A minibinder for a HicB-like antitoxin

A threonine on a strand of the target offers its backbone to an aspartate of the binder, pairing a charged side chain with an uncharged stretch of main chain. The target is a HicB-like antitoxin domain-containing protein from Hyphomicrobiales, and the binder is a helical protein of 63 residues. All structures and outcomes here come from computation, not from an assay.

Target: MKHFVGIVEKEPGSLWSIWFPDCPGCTTAAEDFETAVGQAKDALRLWVDAAADDGGAVILPRTLDQLRTDPAVLEALAQGHAAILVPLIQESGRSVRANISLDAGLLQSIDMAAKARGLTRSAFLASAAREKILAEV

Starting binder: SEPKRQVLLKAVLRVIRYFEEVKGQEATLEKVVKQLAIDFVGNPKEFEQAVEVLREVLEERGQ

Modelled complex:
Amino acid sequence: MKHFVGIVEKEPGSLWSIWFPDCPGCTTAAEDFETAVGQAKDALRLWVDAAADDGGAVILPRTLDQLRTDPAVLEALAQGHAAILVPLIQESGRSVRANISLDAGLLQSIDMAAKARGLTRSAFLASAAREKILAEV
Amino acid sequence: SEPKRQVLLKAVLRVIRYFEEVKGQEATLEKVVKQLAIDFVGNPKEFEQAVEVLREVLEERGQ
């Protein structure tokens, strides 16, 4: 799983902002930190997907050690801004059949929750798994 | 507020520089709005404010 370095900026009275040195133009902002991080995860994925759709090369994220020689990153760190790792989950767009075994009661609860949200079982599980994977960062 | 506007201004300018300096393209309203929609996914209030800042920037540039 790829991780991109995000630069976190916050001034008093302002929004939390996160920008990605390796994804030029990928910048988000929000009223609180947790929201900004969640938005950054979504924005990163959409940015990378859009760049791929434009026929661009695959984006290979630089490590923080590599980025420390980038003038913009060095300046941000010198100003006291933070660096975080933001995971990227890229989907192939191709479904693959998988077999799983779950507790019968849990599966029933999954199906009820999916139906309540207008989702199939597979869509609900994929959404939940994506959220769980991203939350571990 | 003015501090929040400055954050949005930085975001808008980063997108403009992306098109002009990285992609070698004109940063038209349509292109930058599309990119801001990606950057502010799930954040419609700040997206609308960023678009407003973009319009001000483009007006100052004579676009």
């Amino acid at each position: 799983m790829k991780h991109f370095v995000g630069i976190v900026e916050k001034e008093p009275g302002s929004l939390w902002s996160i920008w990605f040195p390796d994804c030029p133009g990928c910048t988000t902002a929000a009223e609180d930190f947790e929201t900004a991080v969640g938005q950054a995860k979504d924005a990163l994925r959409l940015w990378v997907d859009a760049a791929a759709d434009d026929g661009g090369a695959v984006i290979l994220p630089r490590t923080l050690d590599q980025l420390r020689t980038d003038p913009a990153v060095l300046e941000a760190l010198a100003q006291g801004h933070a660096a975080i790792l933001v995971p990227l989950i890229q989907e192939s767009g191709r479904s693959v059949r998988a077999n799983i075994s779950l507790d019968a009661g849990l599966l029933q609860s999954i199906d009820m929750a999916a139906k309540a949200r207008g989702l199939t079982r597979s869509a609900f599980l994929a959404s939940a798994a994506r959220e769980k994977i991203l939350a571990e960062v | 507020s003015e501090p929040k506007r400055q954050v949005l201004l930085k975001a808008v300018l980063r997108v403009i520089r992306y098109f002009e300096e990285v992609k070698g393209q004109e940063a038209t309203l349509e292109k930058v709005v599309k990119q801001l929609a990606i950057d502010f996914v799930g954040n419609p209030k700040e997206f609308e404010q960023a678009v407003e800042v973009l319009r001000e920037v483009l007006e100052e540039r004579g676009q």

The binder's first helix runs from the target's S14 and L15 toward P24, while its second helix meets that threonine, T27. Each variant is compared with the reference, the best design so far, which at first is the starting binder.

We begin with V7T, in the binder's first helix, where valine rests against the target's L15. Carrying V7T, the binder is predicted to be stronger than the reference. Threonine keeps the L15 contact, so the contacts do not explain the gain; a hydroxyl may simply suit the polar surroundings. V7T is carried forward.

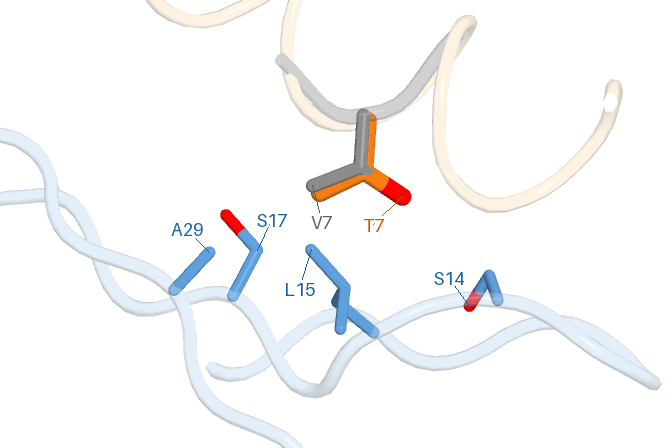
V7T near the target's S14, L15 and S17, with the old side chain gray, the new one orange and target residues blue. Each close-up shows one of several predicted models, with close polar atoms joined by dashes; the text follows the consensus of the predictions, so the two can differ.

D39F changes the aspartate in the second helix. D39 touches the target's C26 and T27, hydrogen bonds to the T27 backbone, and bonds to T28 through its own backbone. With D39F in place, the binder falls far below the reference in the prediction. The ring reaches the target's G25, A43 and W47, but the hydrogen bonds vanish, and the binder's Y18 and I38 lose W47. It probably displaces its neighbours while leaving the strand without a polar partner.

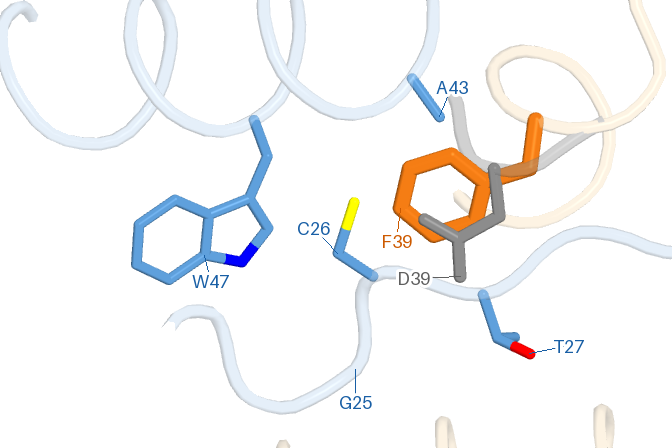
D39F with the target's G25, C26, T27, A43 and W47.

R14F replaces a first-helix arginine that forms a salt bridge with the target's E9 and lies against W19 and T27. It seems from the model that this variant binds less strongly than the reference. Phenylalanine keeps W19 and T27 and adds P24, G25 and C26, but the salt bridge goes and the binder's Y18 loses W47. The rigid ring may crowd this patch.

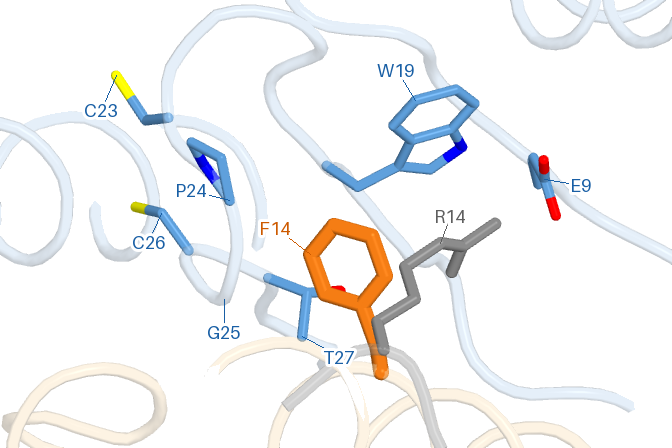
R14F with the target's E9, W19 and the stretch from C23 to T27.

D39N turns the aspartate bonded to the target's T27 and T28 into an amide. Carrying D39N, the binder is expected to be stronger than the reference. Asparagine preserves those bonds and adds one to the target's G25 backbone, although the binder's I38 loses W47. An amide can donate hydrogen bonds as well as accept them, and it avoids burying a charge, both plausible advantages here. D39N joins V7T in the reference.

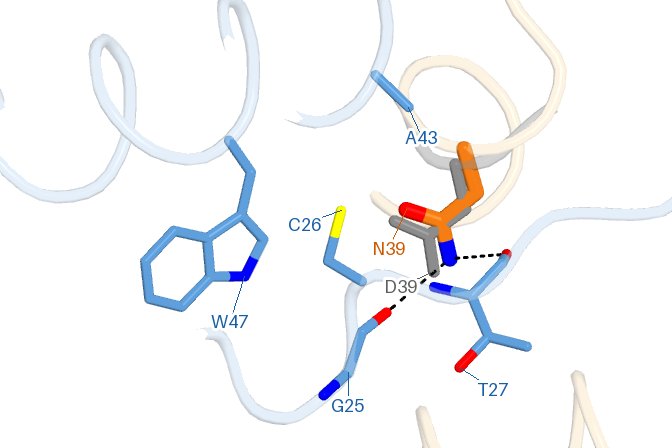
D39N beside the target's G25, C26 and T27.

F40V shrinks the next binder residue, whose ring leans on the target's A29. With F40V in place, the modelled binder greatly underperforms the reference. Valine contacts T27 instead and makes a backbone-to-backbone hydrogen bond with it, and the binder's E46 reaches the target's L15. However, the binder's A11 and N39 both lose T27, including the asparagine's hydrogen bond. The ring probably helps hold the second helix in position along the strand.

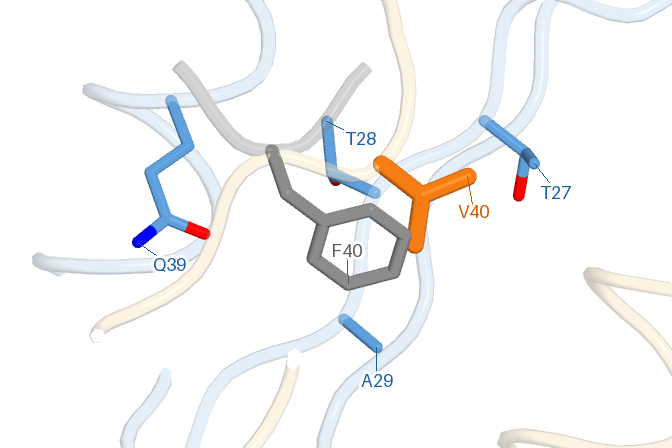
F40V with the target's T27, T28, A29 and Q39.

T7I puts a larger, nonpolar side chain where the binder's threonine meets the target's L15. The prediction is that this variant binds less strongly than the reference. Isoleucine contacts the target's S17 in place of L15, and the backbone of the binder's P3 gains a hydrogen bond to S14. Taken with valine, this suggests that the position prefers something small and polar.

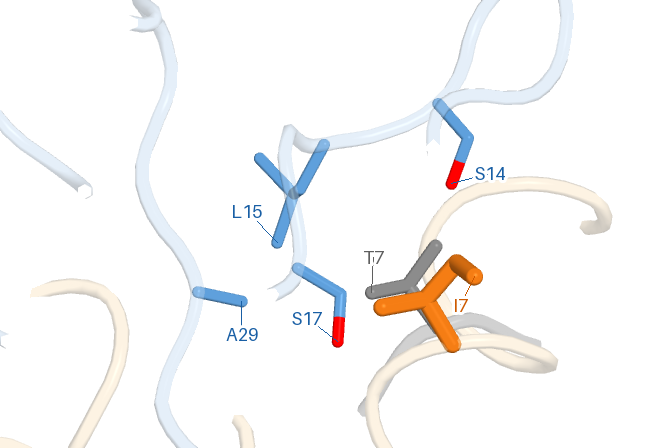
T7I near the target's S14, L15 and S17.

K4A trims a lysine near the start of the first helix, which lies along the target's S14 and L15 and forms a salt bridge with E31. Carrying K4A, the binder is predicted to be weaker than the reference. Alanine retains only L15. It has neither the reach nor the charge of lysine, and either loss could account for the result.

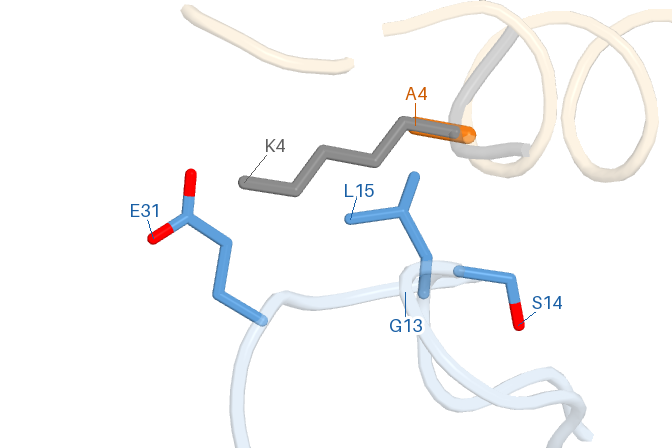
K4A with the target's S14, L15 and E31.

P3Y replaces the neighbouring proline, which sits against the target's loop at G13 and S14. With P3Y in place, the binder underperforms the reference in the model. Tyrosine touches the same residues, so the contacts give no explanation. Proline often suits the first turn of a helix, and its rigidity may be missed.

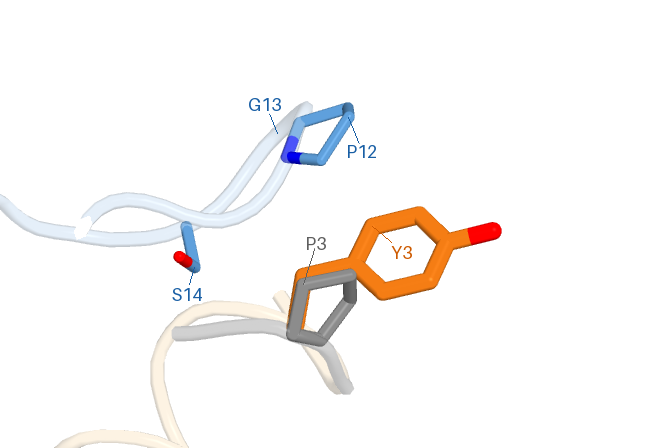
P3Y beside the target's P12, G13 and S14.

K45P alters a third-helix lysine that only grazes the target's E31. This variant seems, by prediction, to bind about as strongly as the reference. Proline makes no lasting contact with the target, while the binder's E46 gains one with L15. The lysine apparently contributes little, but with no improvement the reference stands.

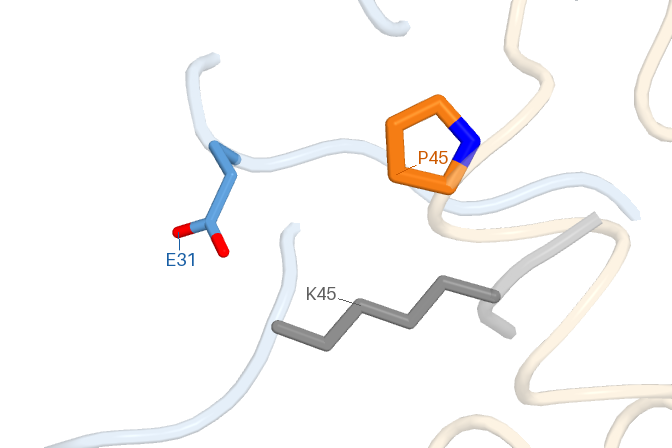
K45P near the target's E31.

N39I replaces the asparagine whose side chain bonds to the backbone of the target's G25 and T27. Carrying N39I, the binder is computed to be far weaker than the reference. Isoleucine touches T27 but makes no hydrogen bonds, and the binder's A11 and R14 lose T27 as well. As with phenylalanine, a nonpolar side chain probably leaves the strand's backbone unsatisfied.

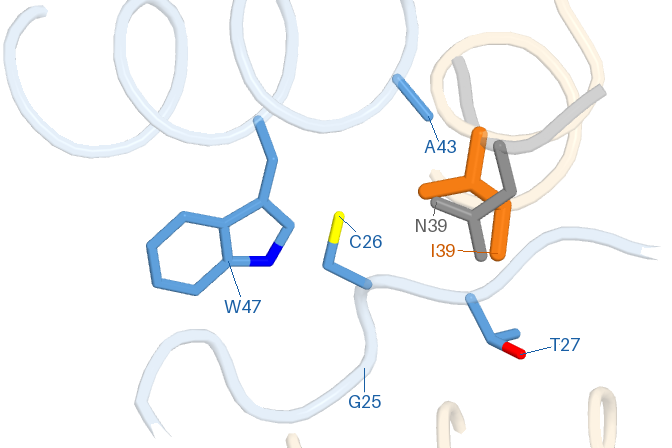
N39I with the target's G25, C26 and T27.

E46L changes a third-helix glutamate that sits close to the target's E31, another negative charge. With E46L in place, the binder is predicted to outperform the reference. Leucine nestles against the target's L15 and A30. The substitution likely both relieves repulsion and adds hydrophobic contact, though this variant cannot separate the two effects. The reference now carries V7T/D39N/E46L.

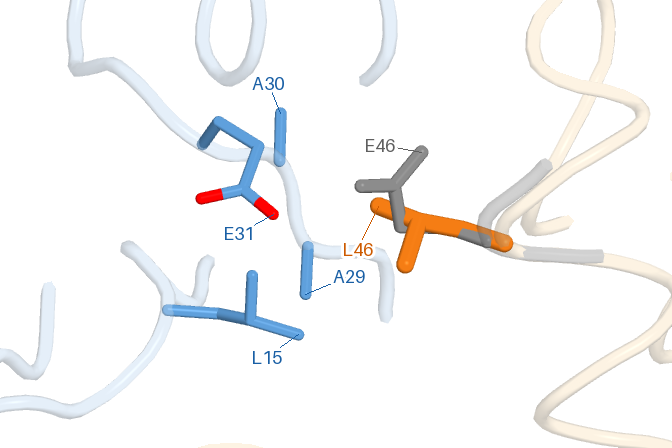
E46L with the target's L15, A30 and E31.

K10R exchanges one basic residue for another in the first helix, where lysine forms a salt bridge with the target's E9. The modelled variant appears to bind about as strongly as the reference. Arginine makes the same bridge, so either positive group seems to serve. Lysine stays.

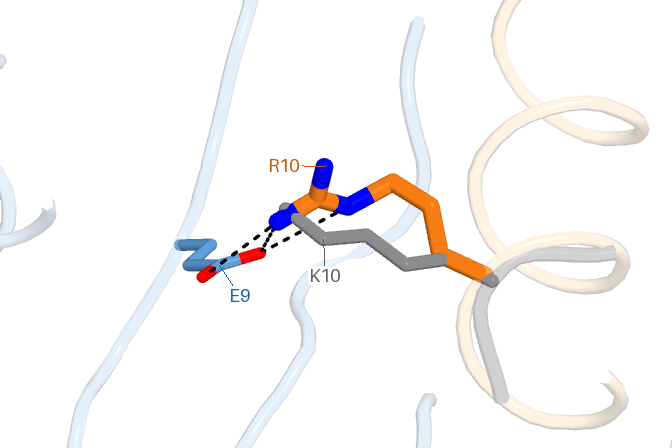
K10R with the target's E9.

R14A removes most of the arginine that pairs with the target's E9 and covers W19 and T27. Carrying R14A, the binder is predicted to be no different from the reference. Alanine only brushes G25 and T27, while the binder's P3 backbone and T7 gain hydrogen bonds to the target's S14. Those bonds may compensate, or the arginine may add little while K10 is available to pair with E9. Phenylalanine's predicted penalty therefore looks more like a problem of shape than of lost charge. The reference is unchanged.

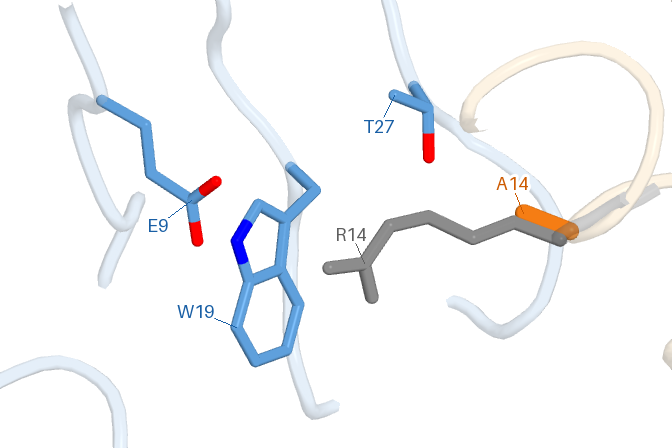
R14A with the target's E9, W19 and T27.

R14K keeps a positive charge at the same position, where arginine meets the target's E9, W19 and T27. With R14K in place, the binder matches the reference in the prediction. Lysine lies against W19 and T27 without forming the salt bridge, and the binder's A11 loses T27. Again this bridge appears dispensable, though arginine is retained.

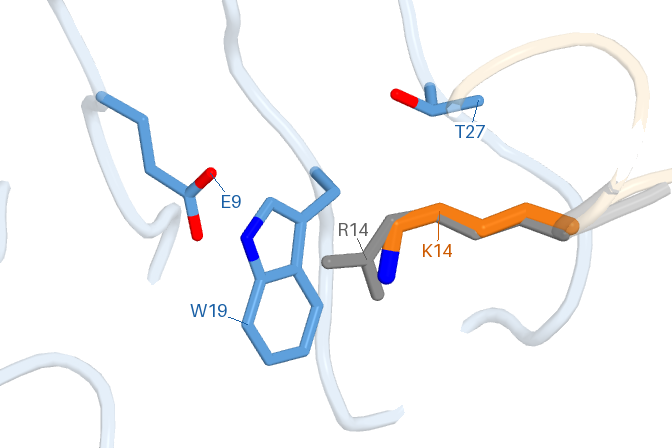
R14K with the target's E9, W19 and T27.

V22F enlarges a first-helix valine that touches the target's P24. It seems from the model that this variant binds about as strongly as the reference. The ring finds no partner beyond P24, so its extra surface probably goes unused. Valine remains.

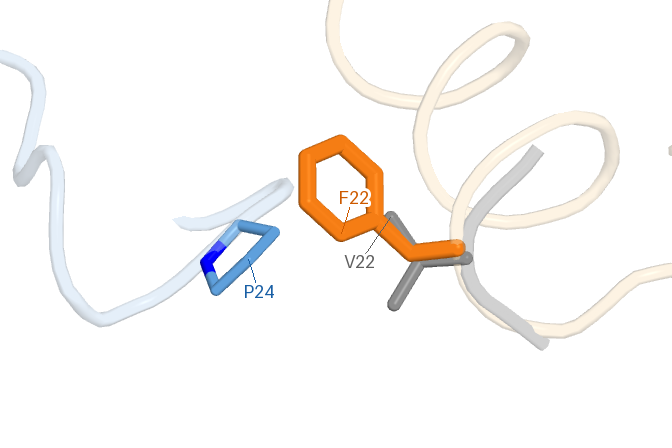
V22F beside the target's P24.

K4L puts leucine in place of the lysine that contacts the target's S14 and L15 and pairs with E31. Carrying K4L, the binder is expected to be weaker than the reference. Leucine keeps only L15, and new hydrogen bonds from the binder's P3 backbone and T7 to S14 do not make up the difference. Since neither alanine nor leucine substitutes well, lysine's long reach and positive tip are probably what matter.

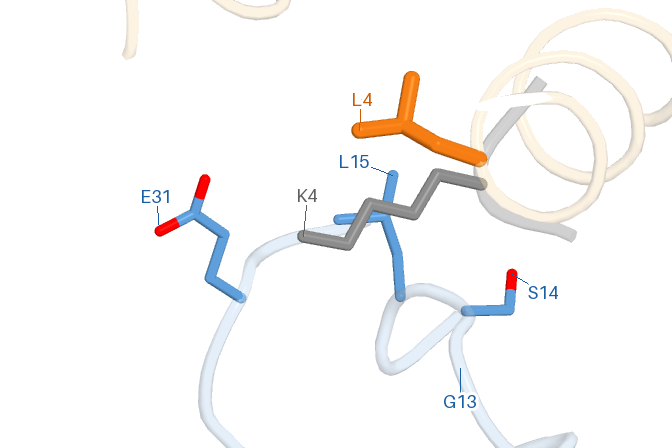
K4L with the target's S14, L15 and E31.

N39S shortens the asparagine that bonds to the target's G25, T27 and T28 and fits against C26 and T27. With N39S in place, the binder is predicted to underperform the reference. Serine keeps the hydrogen bonds but loses the close fit against C26 and T27, while the binder's T7 gains a bond to S14 and I38 reaches the target's A43. The drop is smaller than with isoleucine, suggesting that hydrogen bonding matters most here and that filling the space also counts.

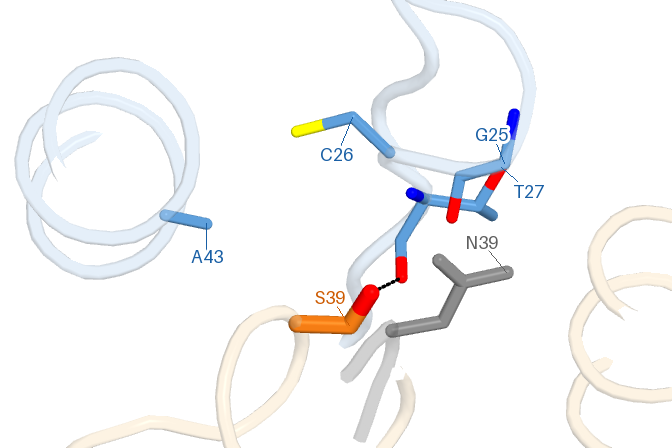
N39S with the target's G25, C26 and T27.

The best design overall is V7T/D39N/E46L. It is predicted to bind far better than the starting binder, and its modelled interface is confident.

Final binder: SEPKRQTLLKAVLRVIRYFEEVKGQEATLEKVVKQLAINFVGNPKLFEQAVEVLREVLEERGQ

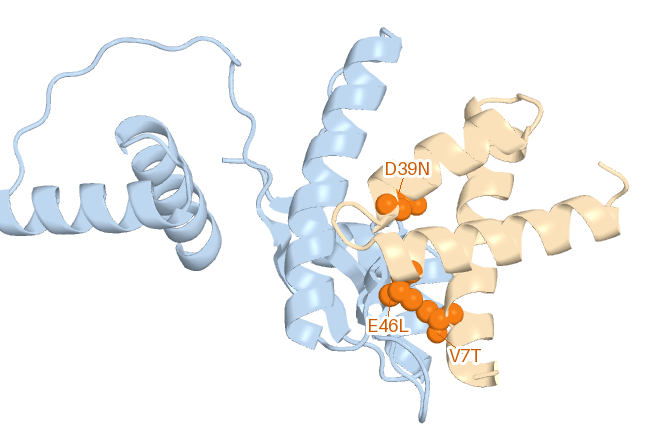
The final complex, with the target pale blue, the binder pale orange and the side chains that differ from the start as orange spheres.

The predictions favor a binder that satisfies the target's backbone from G25 to T28. Binder position 39 does best with asparagine, which is neutral, hydrogen bonding and large enough to fill the site; aspartate and serine are less suitable, and phenylalanine and isoleucine carry large predicted costs. Beside it, the ring of F40 should stay against the target's T28 and A29, as valine is a very poor replacement.

Around the target's S14, L15 and E31, the predictions favor proline at binder position 3, lysine at 4, a small polar threonine at 7 and a hydrophobic leucine at 46. Avoid placing an acid next to E31 or removing the lysine that pairs with it. Binder positions 10, 14, 22 and 45 are more forgiving, although phenylalanine at 14 is disfavored despite its added contacts. The binder's Y18, I38 and V41 cover the target's helix around L46 and W47, and its K23 pairs with D54, but these positions are untested, so their importance rests on the modelled structure alone.